A minibinder against dihydroneopterin aldolase

Our starting design is a helical minibinder of 92 residues, set against dihydroneopterin aldolase from Gammaproteobacteria.

Target sequence: MAEPRSYHCGSAKMAHDGTPGGEPVNNAGRITVSRLEIDTIVGAYARERKVLQTIYLDLDIDYDFGPPAASDDLTAAVDYHHLSNQLTRYIQDQQFELLETLTVSSSAFLLEHYPSIRGLTITVHKPSALGSAEQVSASFSQSAT

Starting design: PSEEARETIRRALALMDEKAAKDPRLSYDDLIEIARALATALREASSDSTVQAALEKRERVLAEATDDSDENVRRLPEILMKLAFLAEDLLQ

This is the structural model for those sequences.
Amino acid sequence: MAEPRSYHCGSAKMAHDGTPGGEPVNNAGRITVSRLEIDTIVGAYARERKVLQTIYLDLDIDYDFGPPAASDDLTAAVDYHHLSNQLTRYIQDQQFELLETLTVSSSAFLLEHYPSIRGLTITVHKPSALGSAEQVSASFSQSAT
Amino acid sequence: PSEEARETIRRALALMDEKAAKDPRLSYDDLIEIARALATALREASSDSTVQAALEKRERVLAEATDDSDENVRRLPEILMKLAFLAEDLLQ
Repeated sequence: MAEPRSYHCGSAKMAHDGTPGGEPVNNAGRITVSRLEIDTIVGAYARERKVLQTIYLDLDIDYDFGPPAASDDLTAAVDYHHLSNQLTRYIQDQQFELLETLTVSSSAFLLEHYPSIRGLTITVHKPSALGSAEQVSASFSQSAT
Repeated sequence: PSEEARETIRRALALMDEKAAKDPRLSYDDLIEIARALATALREASSDSTVQAALEKRERVLAEATDDSDENVRRLPEILMKLAFLAEDLLQ
């Protein structure tokens, strides 16, 4: 009986975090999204509830680069394109009044929807916030447990 | 501030609110019209040096915003909102 010897060495689907006996390596990495532009209703004053304002976000996203580096497969990574689009939609839907709420709630949203994230810093810049200042910013950091 | 200046400010803010109710993204023409009206009223309404310094910065941007280029379309909403906050403070 001739066995088919068709054999390919496919990229192993990573047995991420479940790889028994894997070396403990420091593959902690950081993706930075700089100046993500969002047009949204934001702010507590009556006029701010009616006129779109542009805010800018800086994101630092810390997670284990081991699985995506081993497979070069997007399914093993935090997809920063998808994440940025989801976060933009979330913020636009929420129409936050306070920058504090925006940063804290956005951090919680990202940690819930991207469970591989180990740490996150969100900074929001609001250039339109004060007539006498160039910008107001808020920054919030959170680690996953 | 004079009552005439206050009324000019109120009219410009009301026009801003009316336009934004139809479309929160204000047009270039509306941005320029309202911002210039607010800046003119603010210049006449206040001698406060902090207000005048902030106003001078915004007036420079308005004077440079001669078309609806992407740069101006992005800058003008910010400037308008800053002018609106300054103007609202004067109406207190």

The binder's first helix lies against target R47, K50 and V51, and the following loop meets target L52 and D39. Its fourth helix runs across the site, from target E37 to R47 and along the target loop spanning P127 to E134, which the third helix also reaches.

Every structure and outcome here is a computer prediction, and binding was never measured. Each step mutates the best binder so far, which we call the parent.

Step 1. We begin with M16W and M81E, which together rank far worse. In the first helix, M16 rests on target R47; in the fourth, M81 nestles among target R47, V51, Q53 and S128. The variant has no reliable placement. Burying a charge at 81 could be costly, as could the bulk of tryptophan at 16.

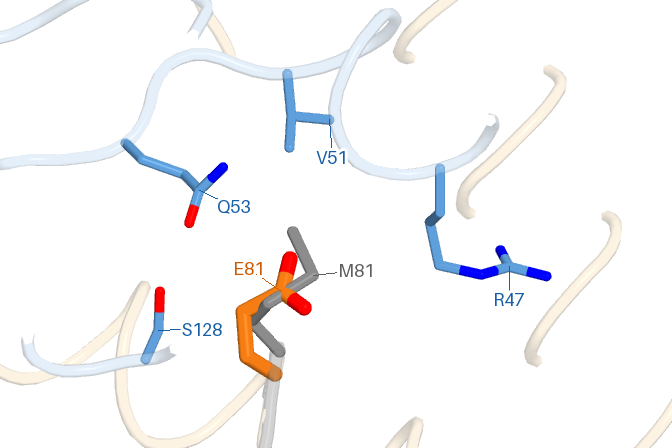
M81E near target R47, V51, Q53 and S128, with the old side chain gray, the new one orange and target residues blue. Dashes in these pictures mark polar contacts in a single prediction; some don't hold up in repeat predictions, and the text doesn't count them.

Step 2. P24K, L26F, F85R and E88W are computed to be highly unfavorable as a set. In the parent's loop, P24 makes a backbone hydrogen bond with target L52, and L26 grazes target V51. In the fourth helix, F85 lies against target Y45, E48 and A129, while E88 pairs with target R47. The model cannot settle on a pose, and we cannot single out a cause.

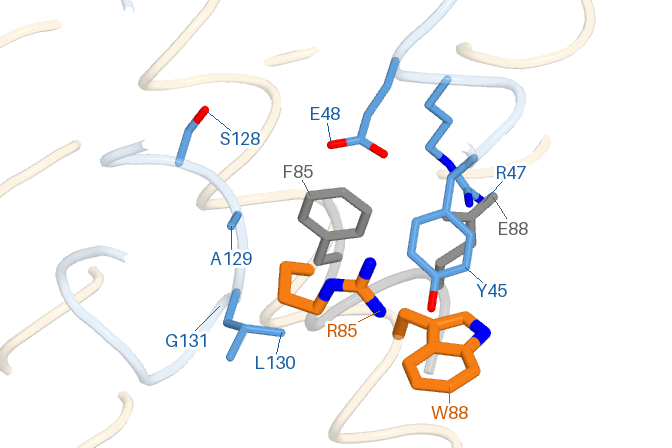
F85R and E88W beside target Y45, R47, E48 and S128 through G131.

Step 3. E78R, on its own, ranks worse. The glutamate sits in the fourth helix against target P127 and S128, and with arginine the docking becomes uncertain. Perhaps the longer, positive side chain fits poorly beside this loop.

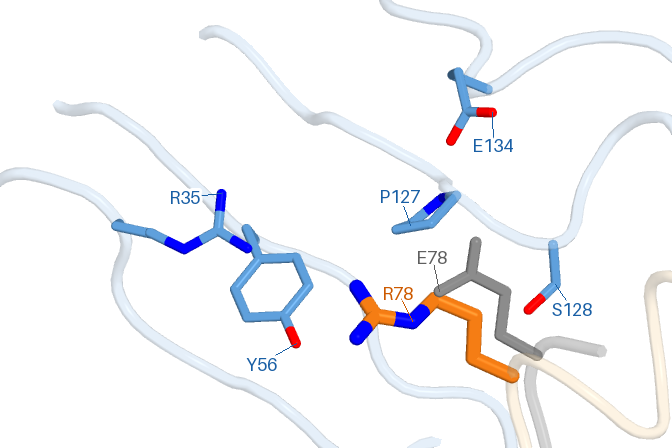
E78R with target R35, Y56, P127, S128 and E134.

Step 4. L13N with R74M is predicted to be harmless, ranking about level with the parent. In the first helix, position 13 trades packing on target R47 for a hydrogen bond to it. In the fourth, position 74 gives up its salt bridge with target E37, while binder D17 gains one with target K50. These changes may offset each other, and we keep the parent.

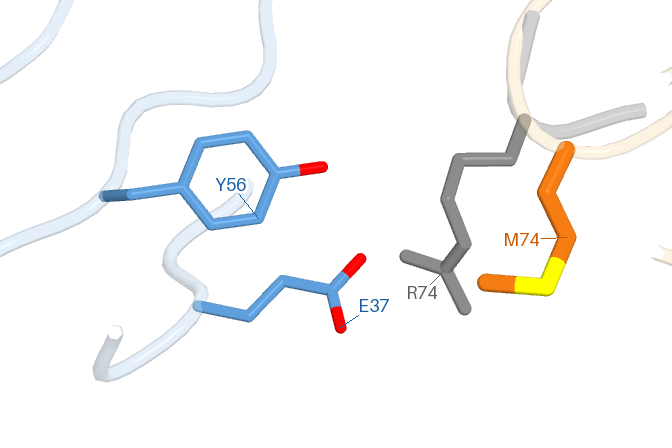
R74M next to target E37 and Y56.

Step 5. A84M is predicted to bind more tightly. The fourth-helix alanine hardly reaches target R47, whereas methionine packs against it, taking over from binder M16 and M81. An arginine has a long hydrocarbon stem, and a flexible, nonpolar side chain plausibly covers it well. We carry A84M forward.

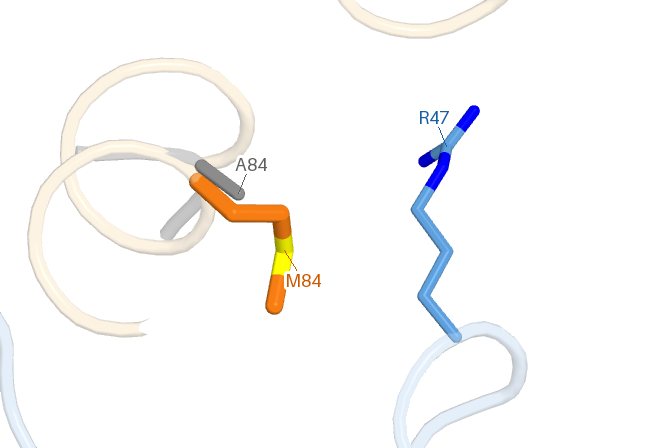
A84M alongside target R47.

Step 6. T40S leaves the ranking essentially unchanged. Neither side chain at this second-helix position makes lasting contact with the target, which fits the neutral result. The parent stays.

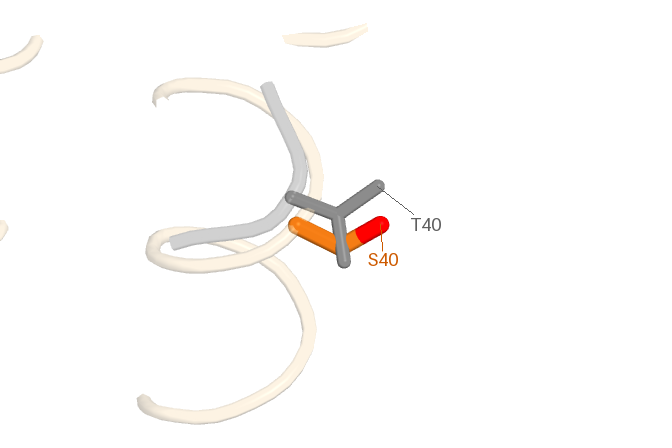
T40S, with no target residue close enough to draw.

Step 7. Together, E78F and L86N, both in the fourth helix, give a predicted loss. Phenylalanine keeps the contact with target P127, adds target T54 and Y56, and removes a negative charge near target E134. But asparagine only brushes target G131, where leucine packs, and binder R58 loses its bonds to target A133 and E134. The weaker hold on that loop may outweigh the new packing.

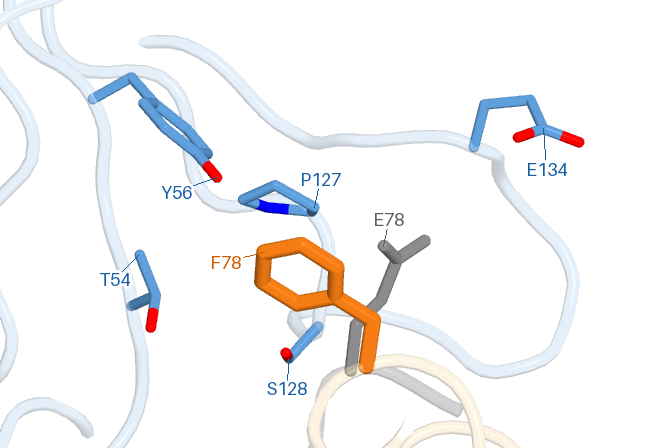
E78F among target T54, Y56, P127, S128 and E134.

Step 8. With K82M, the design is predicted to bind much more weakly. From the fourth helix, K82 hydrogen-bonds to the backbone of target P127, A133 and E134, forms a salt bridge with E134, and lies against target S128 and G131. Methionine has a similar reach but no charged amino group, and no dependable pose remains. We can infer that the lysine's tip anchors the binder to this loop.

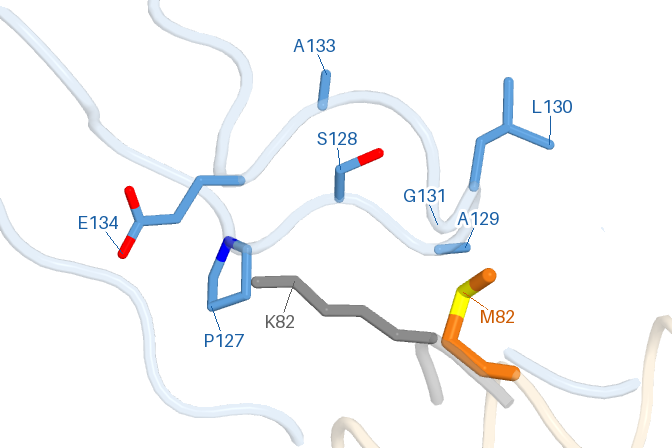
K82M at the target loop, showing P127 through G131, A133 and E134.

Step 9. F85H ranks better. Like phenylalanine, histidine sets a ring against target Y45 and E48. It lets go of target A129 but adds a hydrogen bond to the backbone of target S128. A smaller, polar ring probably suits these partly polar surroundings. This becomes the parent.

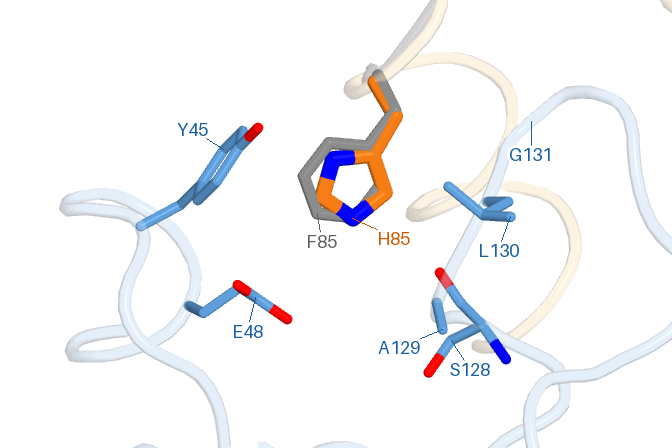
F85H with target Y45, E48 and S128 through G131.

Step 10. The combination of M16F, T40S, R58Q and L80V is computed to be favorable. Phenylalanine at 16 packs on target R47 and V51, which the parent's methionine only skims. In the third helix, R58Q gives up bonds to target G131, A133 and E134, while binder K57 picks up a salt bridge to E134 and binder R75 loses one. Positions 40 and 80 stay clear of the target. The added packing may explain the gain, but no mutation earns the credit alone, and all four go forward.

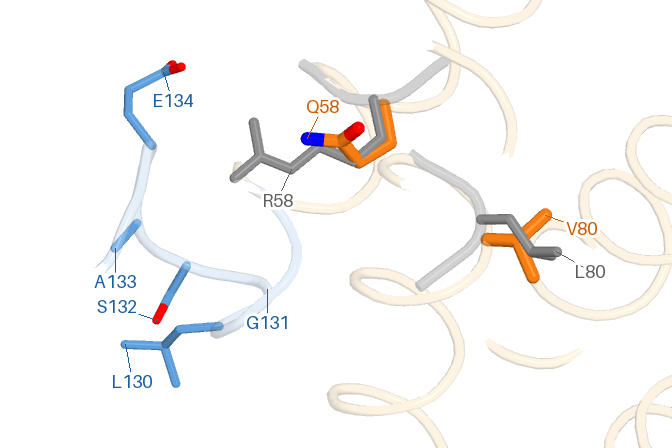
R58Q and L80V, with target L130 through E134.

Step 11. K82I brings a large predicted loss. Branched, nonpolar isoleucine cannot supply the lysine's hydrogen bonds to the backbone of target P127, A133 and E134, and the model finds no convincing pose. As with methionine, hydrophobic bulk seems a poor substitute for the amino group.

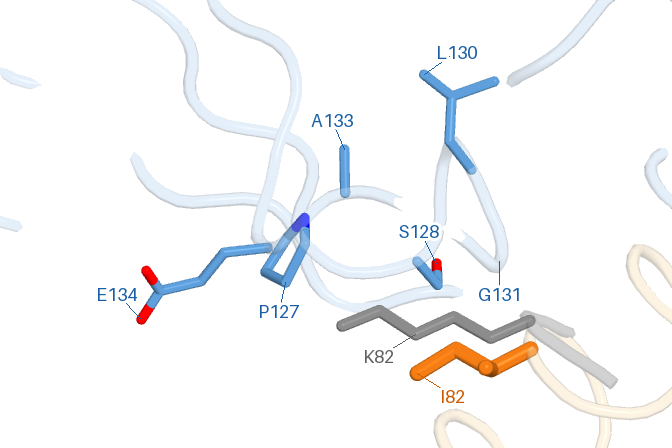
K82I facing target P127, S128, L130, G131, A133 and E134.

Step 12. R25K, E78D, K82L and H85Y together rank far worse. In the parent, loop residue R25 pairs with target D39 and leans on target L52, E78 touches target P127, and H85 touches target E48. The variant cannot be placed with confidence. Losing K82 and its backbone bonds could be enough, given the earlier steps, so we learn little about the other mutations.

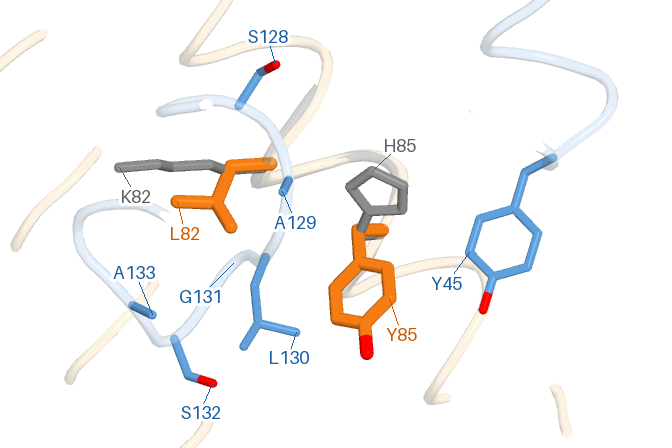
K82L and H85Y laid onto the parent's pose, near target Y45 and S128 through A133.

Step 13. A20Q with K57R is predicted to be harmful. In the first helix, glutamine packs on target K50, which alanine only grazes. Arginine at 57 keeps the positive charge yet loses the salt bridge to target E134, just brushing target G131 and S132. Binder P24 and R25 also lose their hold on target L52 and D39. Possibly the larger residue at 20 displaces that neighboring binder loop.

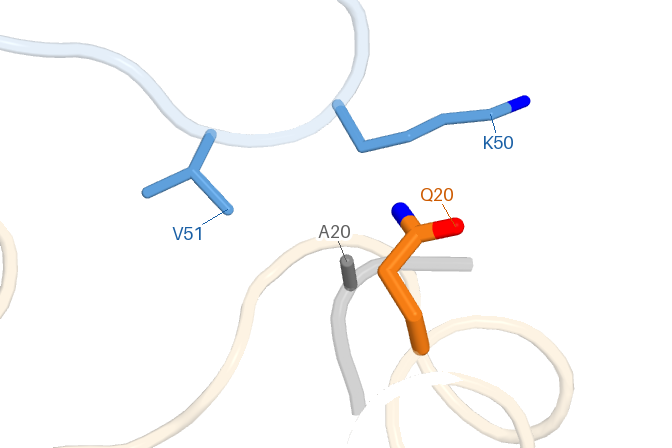
A20Q beside target K50 and V51.

Step 14. For L13P with L86D, the computed effect is strongly unfavorable. L13 packs on target R47 and L86 on target G131, and the variant has no trustworthy pose. Proline may disrupt the first helix, while aspartate puts a charge where a nonpolar side chain meets the target loop. Either could be responsible.

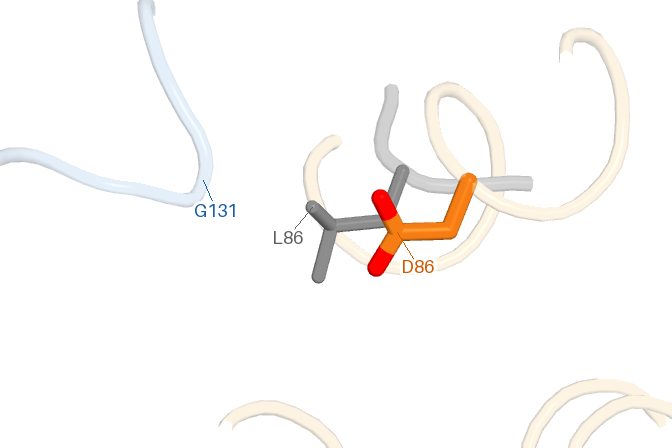
L86D next to target G131.

Step 15. L31G and E71P yield a predicted gain. These positions, in the second and fourth helices, have no steady contact with the target before or after. Elsewhere, binder R75 regains its salt bridge with target E134, and binder E78 comes near that same negative charge. The contacts do not clearly explain the result. Both mutations join the parent.

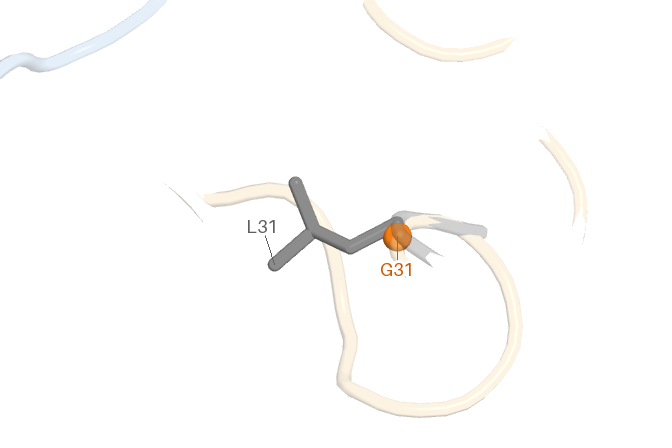
L31G, with no target residue near enough to show.

Step 16. R75K ranks about the same as the parent, which we keep. The fourth-helix arginine pairs with target E134, whereas lysine makes no persistent contact. That salt bridge therefore appears dispensable.

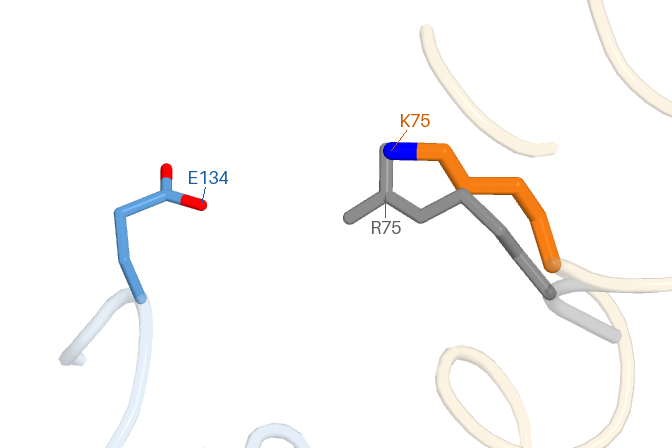
R75K and target E134.

Step 17. P77V is predicted to be helpful. Proline makes no steady target contact, and valine lightly touches target V51 and L52. Binder R74 now packs on target T54, while binder R75 and E78 move away from target E134. Replacing proline restores a backbone NH within the fourth helix, which may let it seat better. We keep this mutation.

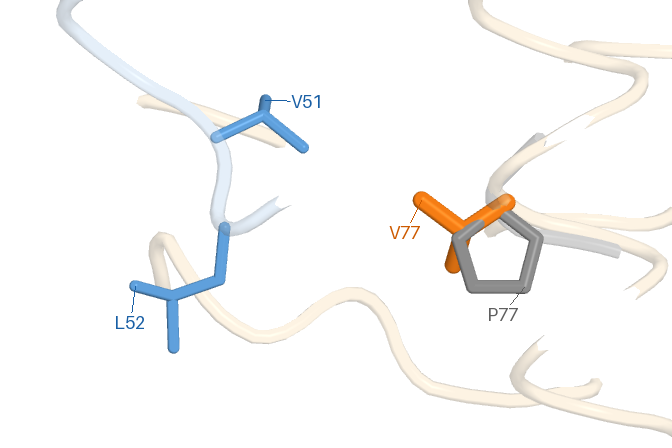
P77V near target V51 and L52.

That last variant is the best overall. It carries M16F, L31G, T40S, R58Q, E71P, P77V, L80V, A84M and F85H, ranks far better than the start, and has a confidently predicted interface.

Final design: PSEEARETIRRALALFDEKAAKDPRLSYDDGIEIARALASALREASSDSTVQAALEKQERVLAEATDDSDPNVRRLVEIVMKLMHLAEDLLQ

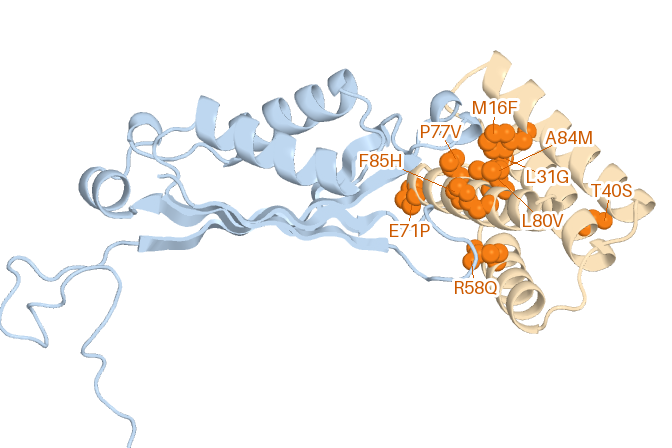
The final complex, with the target pale blue, the binder pale orange and side chains that differ from the start as orange spheres.

So what does this target want? Above all, the predictions favor lysine at binder position 82, bonding to the backbone of the target's P127 to E134 loop. Around it they favor a small polar ring, histidine, at 85 against target E48, and valine over proline at 77. At target R47 they favor methionine at 84, in a setting where binder L13 and F16 add nonpolar cover and binder D17 and E88 supply negative charge.

The best design also keeps binder M81 against target V51 and Q53, binder L86 on target G131, and binder P24 and R25 at target L52 and D39, though none was tested alone. Salt bridges from binder 58, 74 and 75 look more negotiable.

The predictions argue most clearly against a nonpolar residue at 82, and also against arginine at 78. Charges at 81 or 86, proline at 13 and a larger side chain at 20 call for caution, although each lost only in company with other mutations.